A tryptophan on one of the target's helices marks this site, with a tyrosine beside it, a stretch of isoleucine, leucine and valine nearby, and charged residues around the edge. The target is a pectinesterase inhibitor domain-containing protein from Arabidopsis, and the binder is a 63-residue helical minibinder.

Target sequence: MATMLKKHINFLSSLLLVLFAFLKSNAMPTKDVYSLCKESSEVDFCMKNIGSDKRVVAARDFYDIFLIAVSRTQIIVDTGPLVISGEDTRKNYYNEPFEKNWVAVCEEKYEIAVNSFQKARVVGEKMNKSLTDRMEMSQLTEAGFEAVLDCQDEWTKILEHEQACPFSYWYHKVRKLIKITRVIVKRLNA

Starting binder: RKFSEESIMKLQDKLLDNNLDDEQIEKLFEKFKKKLSEDSDLDDDDIEALEKYMDNVKSYFKI

Predicted structure:
């Protein structure tokens, strides 16, 4: 009886050690996340937004990190339609023809951005790891960022207005996230 | 829509800066809706848009 119990405890302990080693060998080391963040040139932002994400603990490769980065970008860009269509936007940015035009451009561009990042997430979730899918992931995230940038740039076309673009807060976050995403895609292709 | 830039910025920052589970996300959105309704009545379209956004956010954290 005691000998059989000791054998079961030793077997379970050995099994737990093997499972721990297997899980550890499949999870990305913290140094690889820090290395990614350094290469992005947005170290503090990247460590705060990617490094601290609870999903990183279970991330097995840069495909998982890509999905984390894109999902965080989606949380940002998905609010564009909510704000742009709001009554506050109409009260604040419908006073001049250039403001009305800028709102219309941004409505179109944020719809494109939402769709592009959604498609990028869907491709990444397949975990296909093919060159075709990696190229598509890159193209879709770049298209999503380009749309956000187009909204920002439309505001700055009129040099005489003195106000910063109302959506600069979201633009700067997306810009930092795309810098991180570019490094992730580079690592996927390495 | 009744959403201001500032209120969306605050909601978004809380979503991004805290590792929230589904229950915590739901509570955050209920507090957000309550705060907005103190300043104005939310119509059914506003509530639907917020619920859709919340559902999307919950799905994003499941990857």
């Amino acid at each position: 009886m005691a000998t059989m119990l000791k054998k079961h405890i030793n077997f379970l302990s050995s099994l737990l050690l093997v499972l721990f080693a297997f899980l550890k060998s499949n999870a990305m080391p913290t140094k690889d996340v820090y290395s990614l963040c350094k290469e992005s040139s947005e170290v503090d932002f990247c460590m705060k937004n990617i490094g601290s994400d609870k999903r990183v603990v279970a991330a097995r490769d840069f495909y998982d990190i890509f999905l984390i980065a894109v999902s965080r970008t989606q949380i940002i860009v998905d609010t564009g339609p909510l704000v742009i269509s709001g009554e506050d936007t109409r009260k604040n940015y419908y006073n001049e023809p250039f403001e009305k035009n800028w709102v219309a451009v941004c409505e179109e561009k944020y719809e494109i951005a939402v769709n592009s990042f959604q498609k990028a997430r869907v491709v990444g979730e397949k975990m296909n790891k093919s060159l075709t899918d990696r190229m598509e992931m890159s193209q879709l995230t770049e298209a999503g960022f380009e749309a956000v940038l187009d909204c920002q740039d439309e505001w700055t076309k009129i040099l005489e207005h003195e106000q910063a673009c109302p959506f600069s807060y979201w633009y700067h976050k997306v810009r930092k996230l795309i810098k991180i995403t570019r490094v992730i895609v580079k690592r996927l292709n390495a | 829509r009744k959403f201001s830039e500032e209120s969306i910025m605050k909601l978004q920052d809380k979503l991004l800066d805290n590792n929230l589970d589904d229950e915590q996300i739901e509570k955050l959105f209920e507090k957000f809706k309550k705060k907005l309704s103190e300043d104005s009545d939310l119509d059914d379209d506003d509530i639907e848009a917020l619920e859709k956004y919340m559902d999307n956010v919950k799905s994003y954290f499941k990857i």

All structures and binding effects here are predicted by a model, and none is an experimental result.

The tryptophan is W170. Binder helix 1 runs past it and along the target's T79, I76 and I75, while helix 3 meets I75 and D78. Mutations are always in the binder. Each variant is built on and compared with the template, the best design so far.

## Variant 1

D13Y, L20D and I63T together come out far behind in the prediction. Binder D13 gives up its hydrogen bond to target Y169 and its salt bridge to K173, which the tyrosine only grazes. D20 gains a salt bridge to target K54, and T63 trades contact with R55 and L67 for a hydrogen bond to R121. The new polar links apparently fail to cover the losses.

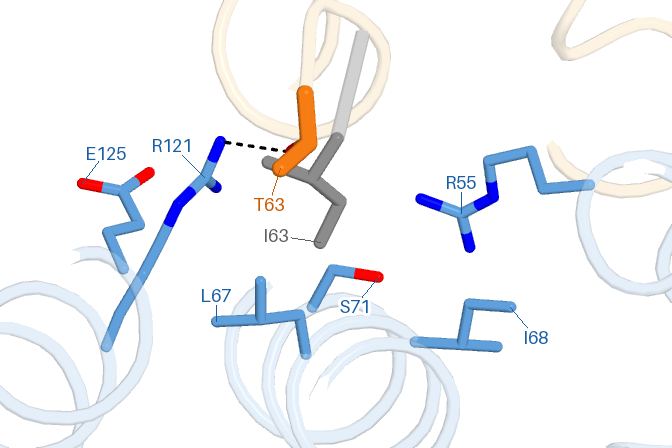
I63T near target R55, L67 and R121, with the old side chain gray, the new one orange and target residues blue. Dashes in these pictures mark polar contacts in a single prediction; the description keeps to bonds found in a majority of the models.

## Variant 2

With R1K, S4F and L16W, the design comes out behind. F4 reaches target L82, and W16 reaches N49 and L177 but leaves I75. Position 1 loses its backbone hydrogen bond to target E87, and binder E5 and I8 both leave W170. The added bulk may shift helix 1.

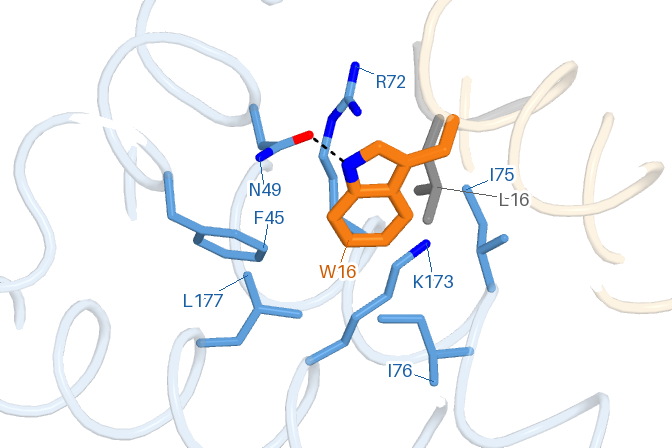
L16W among target N49, R72, I75, I76 and L177.

## Variant 3

R1Y with E5K comes out ahead in the prediction and becomes the template. In the N-terminal loop, Y1 keeps the backbone hydrogen bond to target E87, adds one to S85 and rests against L82, a nonpolar surface suited to a ring. On helix 1, position 5 moves from target W170 to V83 and hydrogen-bonds to the backbone of P166, as a lysine amine can. Either mutation could supply the gain.

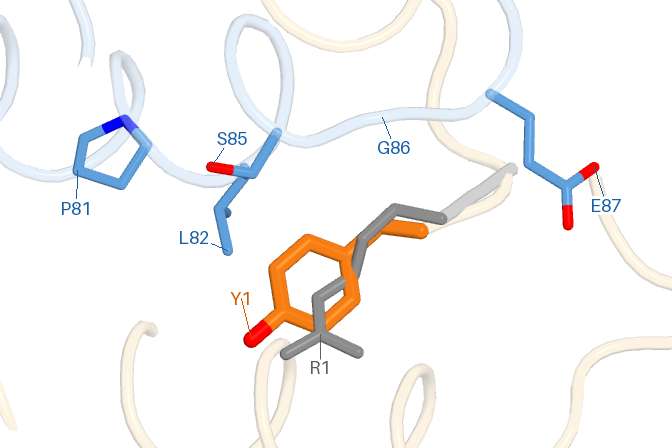
R1Y beside target L82, S85 and E87.

## Variant 4

The prediction puts Y1L, Y53K and V57N far behind, with no reliable placement of the binder. Y1 lies against target L82 and S85 in the template, and Y53 spans I75, D78 and T79 from helix 3. V57 only brushes I75, so the lost rings are the likelier cause.

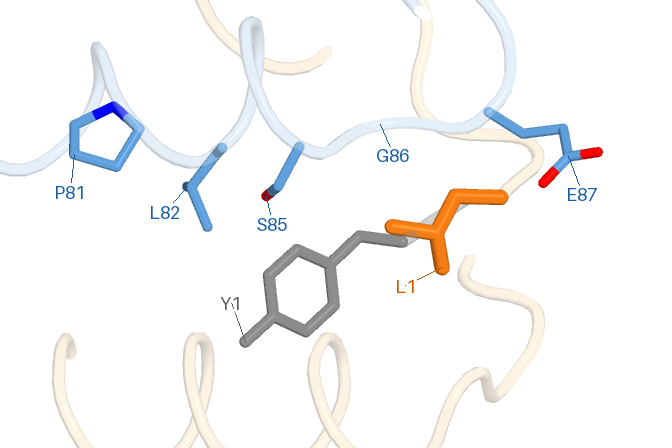
Y1L with target L82, S85 and E87.

## Variant 5

M9K and Q12A also come out far behind, leaving the binding mode uncertain. Binder M9 had touched target Y169, while Q12 had hydrogen-bonded to T79 and the backbone of I76. Alanine can make neither side-chain bond and probably leaves a gap.

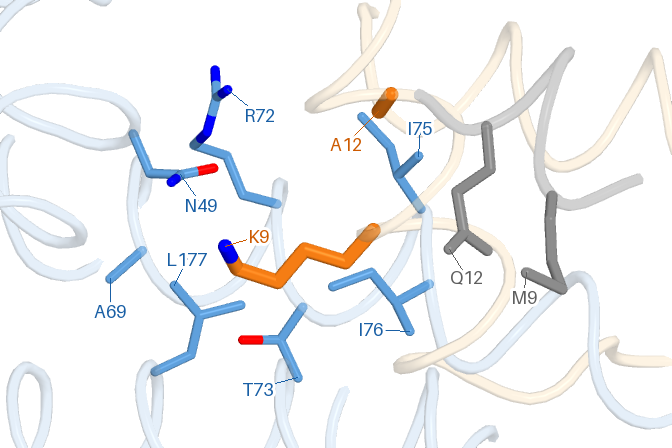
Q12A and M9K overlaid on the template's pose, with target R72, I75 and I76.

## Variant 6

Combining D13L, L16Y and Y53A leaves the design far behind, without a dependable pose. The mutations remove the aspartate's links to target Y169 and K173, enlarge the side chain against R72, I75 and I76, and strip the ring from helix 3. Any of these could be costly.

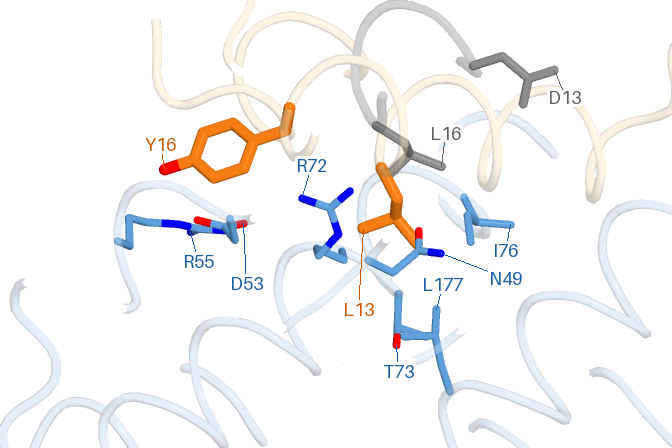
L16Y and D13L overlaid on the template's pose, with target N49, R72 and I76.

## Variant 7

M9E, Q12L and L15I come out ahead in the prediction and are carried into the template. L12 gives up glutamine's hydrogen bonds but touches target I75, I76, T79, Y169 and W170, a largely nonpolar pocket that suits leucine. E9 keeps contact with Y169 and adds W170 and a backbone hydrogen bond to Y169. I15 stays on target I75. Fuller coverage of the aromatic pair plausibly explains the joint gain.

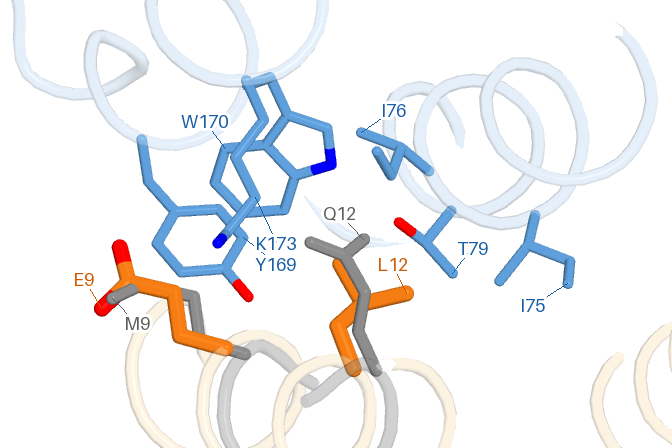
Q12L and M9E beside target I76, T79, Y169 and W170.

## Variant 8

For Y53P with N56K, the result is far behind the template. Proline loses the hydrogen bond to the target's I75 backbone, only skims T79 and L82, and may distort helix 3. K56 forms a salt bridge with target D78, which does not rescue the pair.

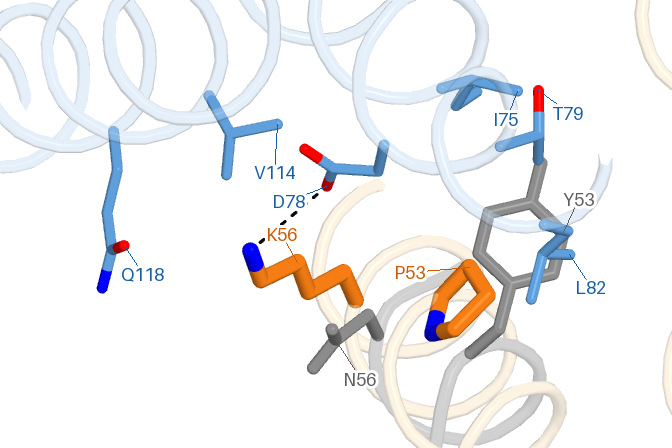
Y53P and N56K near target I75, D78, T79 and L82.

## Variant 9

L12W and D13W come out far behind, and the model cannot settle on a complex. Binder L12 already sits closely among target I76, T79 and W170, so tryptophan may not fit. W13 also removes the carboxylate that hydrogen-bonds to Y169.

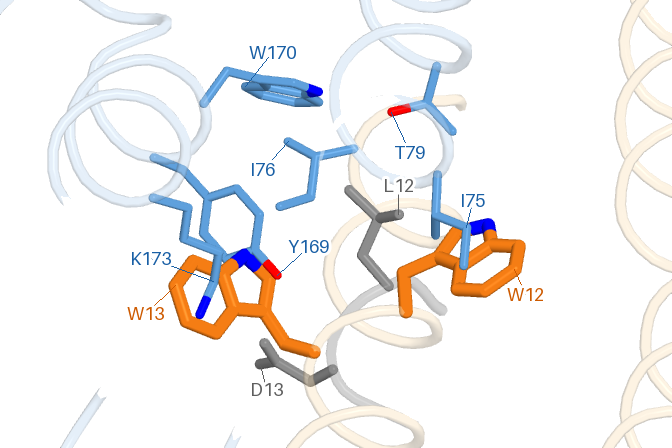
L12W and D13W overlaid on the template's pose, with target I76, Y169 and W170.

## Variant 10

F3Q, D21Y and Y53F land far behind in the prediction, with no trustworthy pose. Binder F3 had covered target L82, whereas D21 hardly reached K54. F53 keeps the ring but lacks the hydroxyl for bonding to the I75 backbone. That hydroxyl may matter, although losing F3 could equally be responsible.

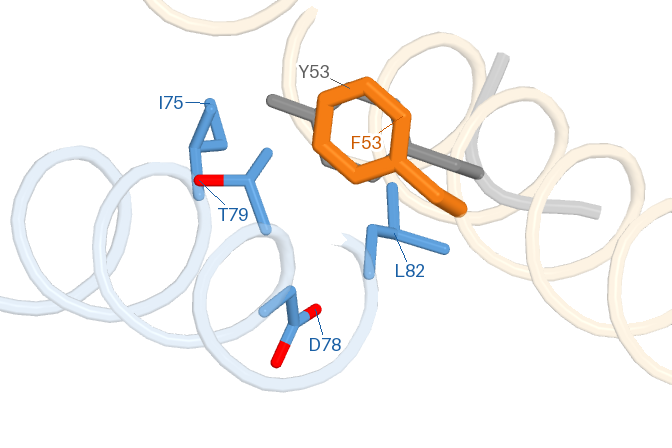
Y53F with target I75, D78, T79 and L82.

## Variant 11

K5M, L36Q and F61T come out level, so the template stays. M5 loses the hydrogen bond to target P166 but nestles against V83, P166, F167 and W170, perhaps an even trade. Position 36, on helix 2, makes no lasting target contact either way. T61 largely lets go of target R55 and I75, suggesting that the ring is dispensable here.

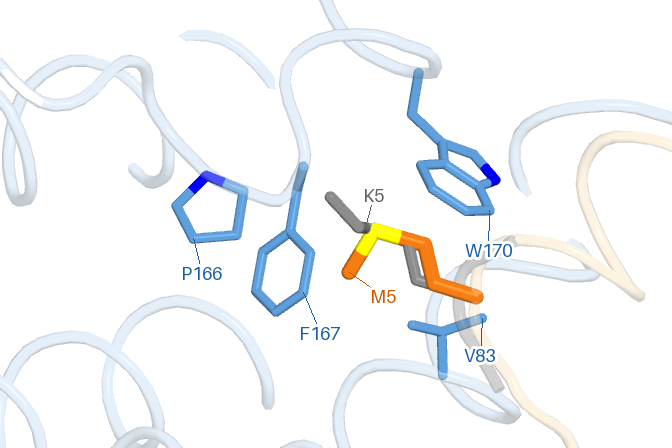
K5M against target V83, P166, F167 and W170.

## Variant 12

Y1W plus I15K comes out far behind, and the binder adopts a different pose. W1 still touches target S85 but loses L82 and the backbone hydrogen bonds. K15 has no stable partner, whereas isoleucine lay against target I75, a surface probably ill suited to a charge.

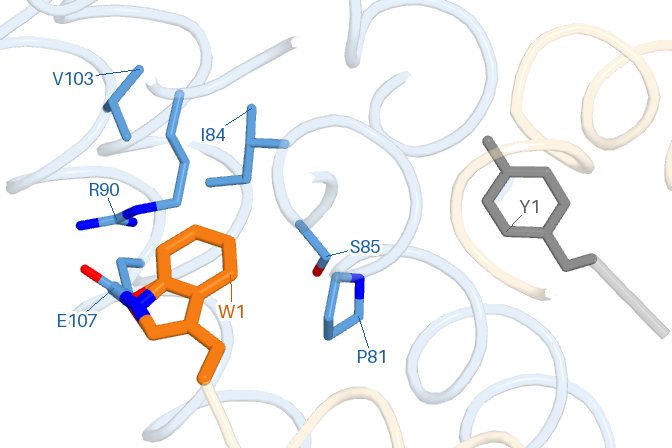
Y1W with the template overlaid on the new pose, near target P81, I84 and S85.

## Variant 13

I8V and E9D finish about even with the template and are not kept. The shorter V8 holds target T79 and V83 but loses W170, while D9 stays against Y169 and hydrogen-bonds to W170. Both positions seem to tolerate modest shortening.

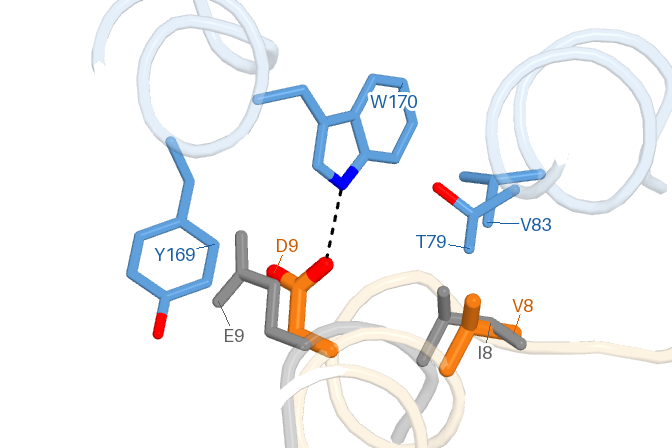
I8V and E9D beside target T79, V83, Y169 and W170.

## Variant 14

The pair L12Y and Y53N comes out far behind, with its placement unresolved. Tyrosine may crowd the pocket between target I76 and W170, and asparagine is probably too short to replace the ring across I75, D78 and T79.

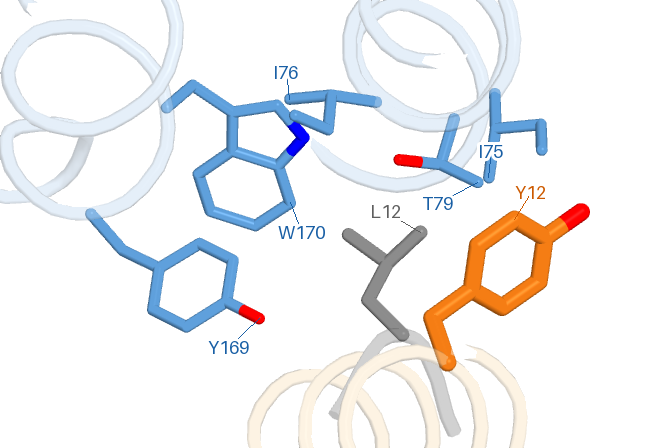
L12Y overlaid on the template's pose, with target I76, T79 and W170.

## Variant 15

L12A, I15Y and N19D fall far behind in the prediction, and no credible pose emerges. Alanine would underfill the pocket, while tyrosine adds bulk at target I75. Aspartate lacks the amide with which binder N19 can donate hydrogen bonds to the backbone of S52 and K54.

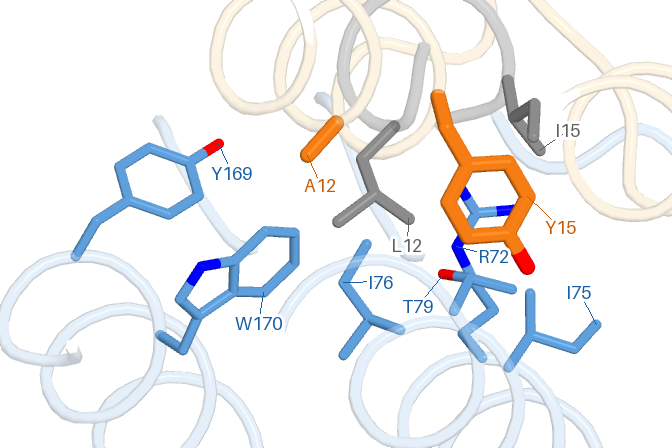
L12A and I15Y with target I75, I76, T79 and W170.

## Variant 16

L12A with F61L comes out far behind, again without a firm pose. Both side chains shrink, one in the pocket beside target W170 and the other against R55 and I75. Since threonine was tolerated at 61 in variant 11, suspicion falls on alanine.

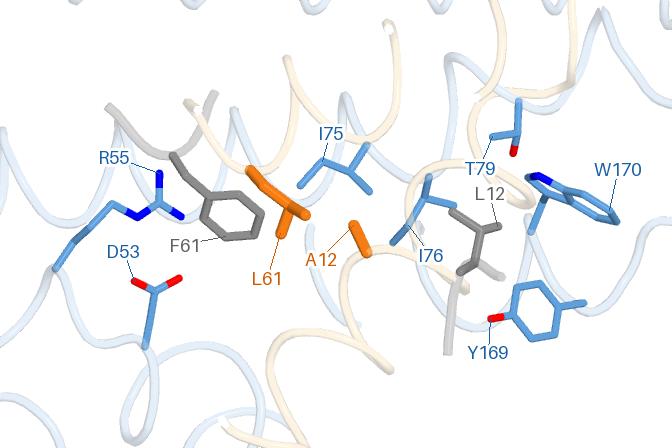
L12A and F61L overlaid on the template's pose, with target R55, I75 and W170.

## Variant 17

L12Q with F61L comes out level in the prediction, leaving the template unchanged. Q12 loses contact with target Y169 and W170 but restores the hydrogen bonds to T79 and the I76 backbone, and L61 keeps I75. Only position 12 differs from variant 16, which ties that setback to alanine. The result also cautions against crediting leucine alone for variant 7.

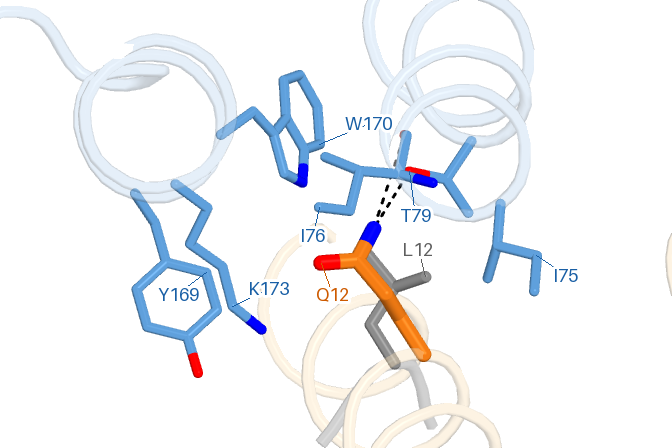
L12Q among target I76, T79, Y169 and W170.

## What this target wants

The best design is variant 7, which carries R1Y, E5K, M9E, Q12L and L15I. It comes out ahead of the start, with a confidently predicted interface.

Final binder: YKFSKESIEKLLDKILDNNLDDEQIEKLFEKFKKKLSEDSDLDDDDIEALEKYMDNVKSYFKI

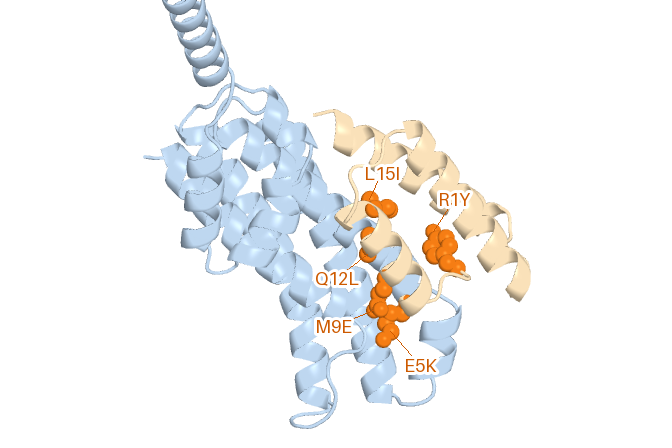
The final complex, with the target pale blue, the binder pale orange and side chains that differ from the start as orange spheres.

The predictions favor a medium-sized side chain at binder position 12, either leucine filling the pocket by target I76, T79 and W170 or glutamine hydrogen-bonding within it. Alanine is disfavored there, and large aromatics probably are too. Tyrosine is favored at 53, across target I75, D78 and T79. Every variant replacing it falls far behind, though each carries other mutations.

With the same caveat, the predictions favor tyrosine at 1 by target L82 and S85, aspartate at 13 by Y169, and aliphatic side chains at 15 and 16 against I75. Binder Y60 lies against I75 and hydrogen-bonds to D78, but is never varied. There appears to be more freedom at 5 (lysine or methionine), 8 (isoleucine or valine), 9 (glutamate or aspartate) and 61. The modelled results argue against extra bulk along helix 1, a charge at 15, and trading established contacts for peripheral salt bridges.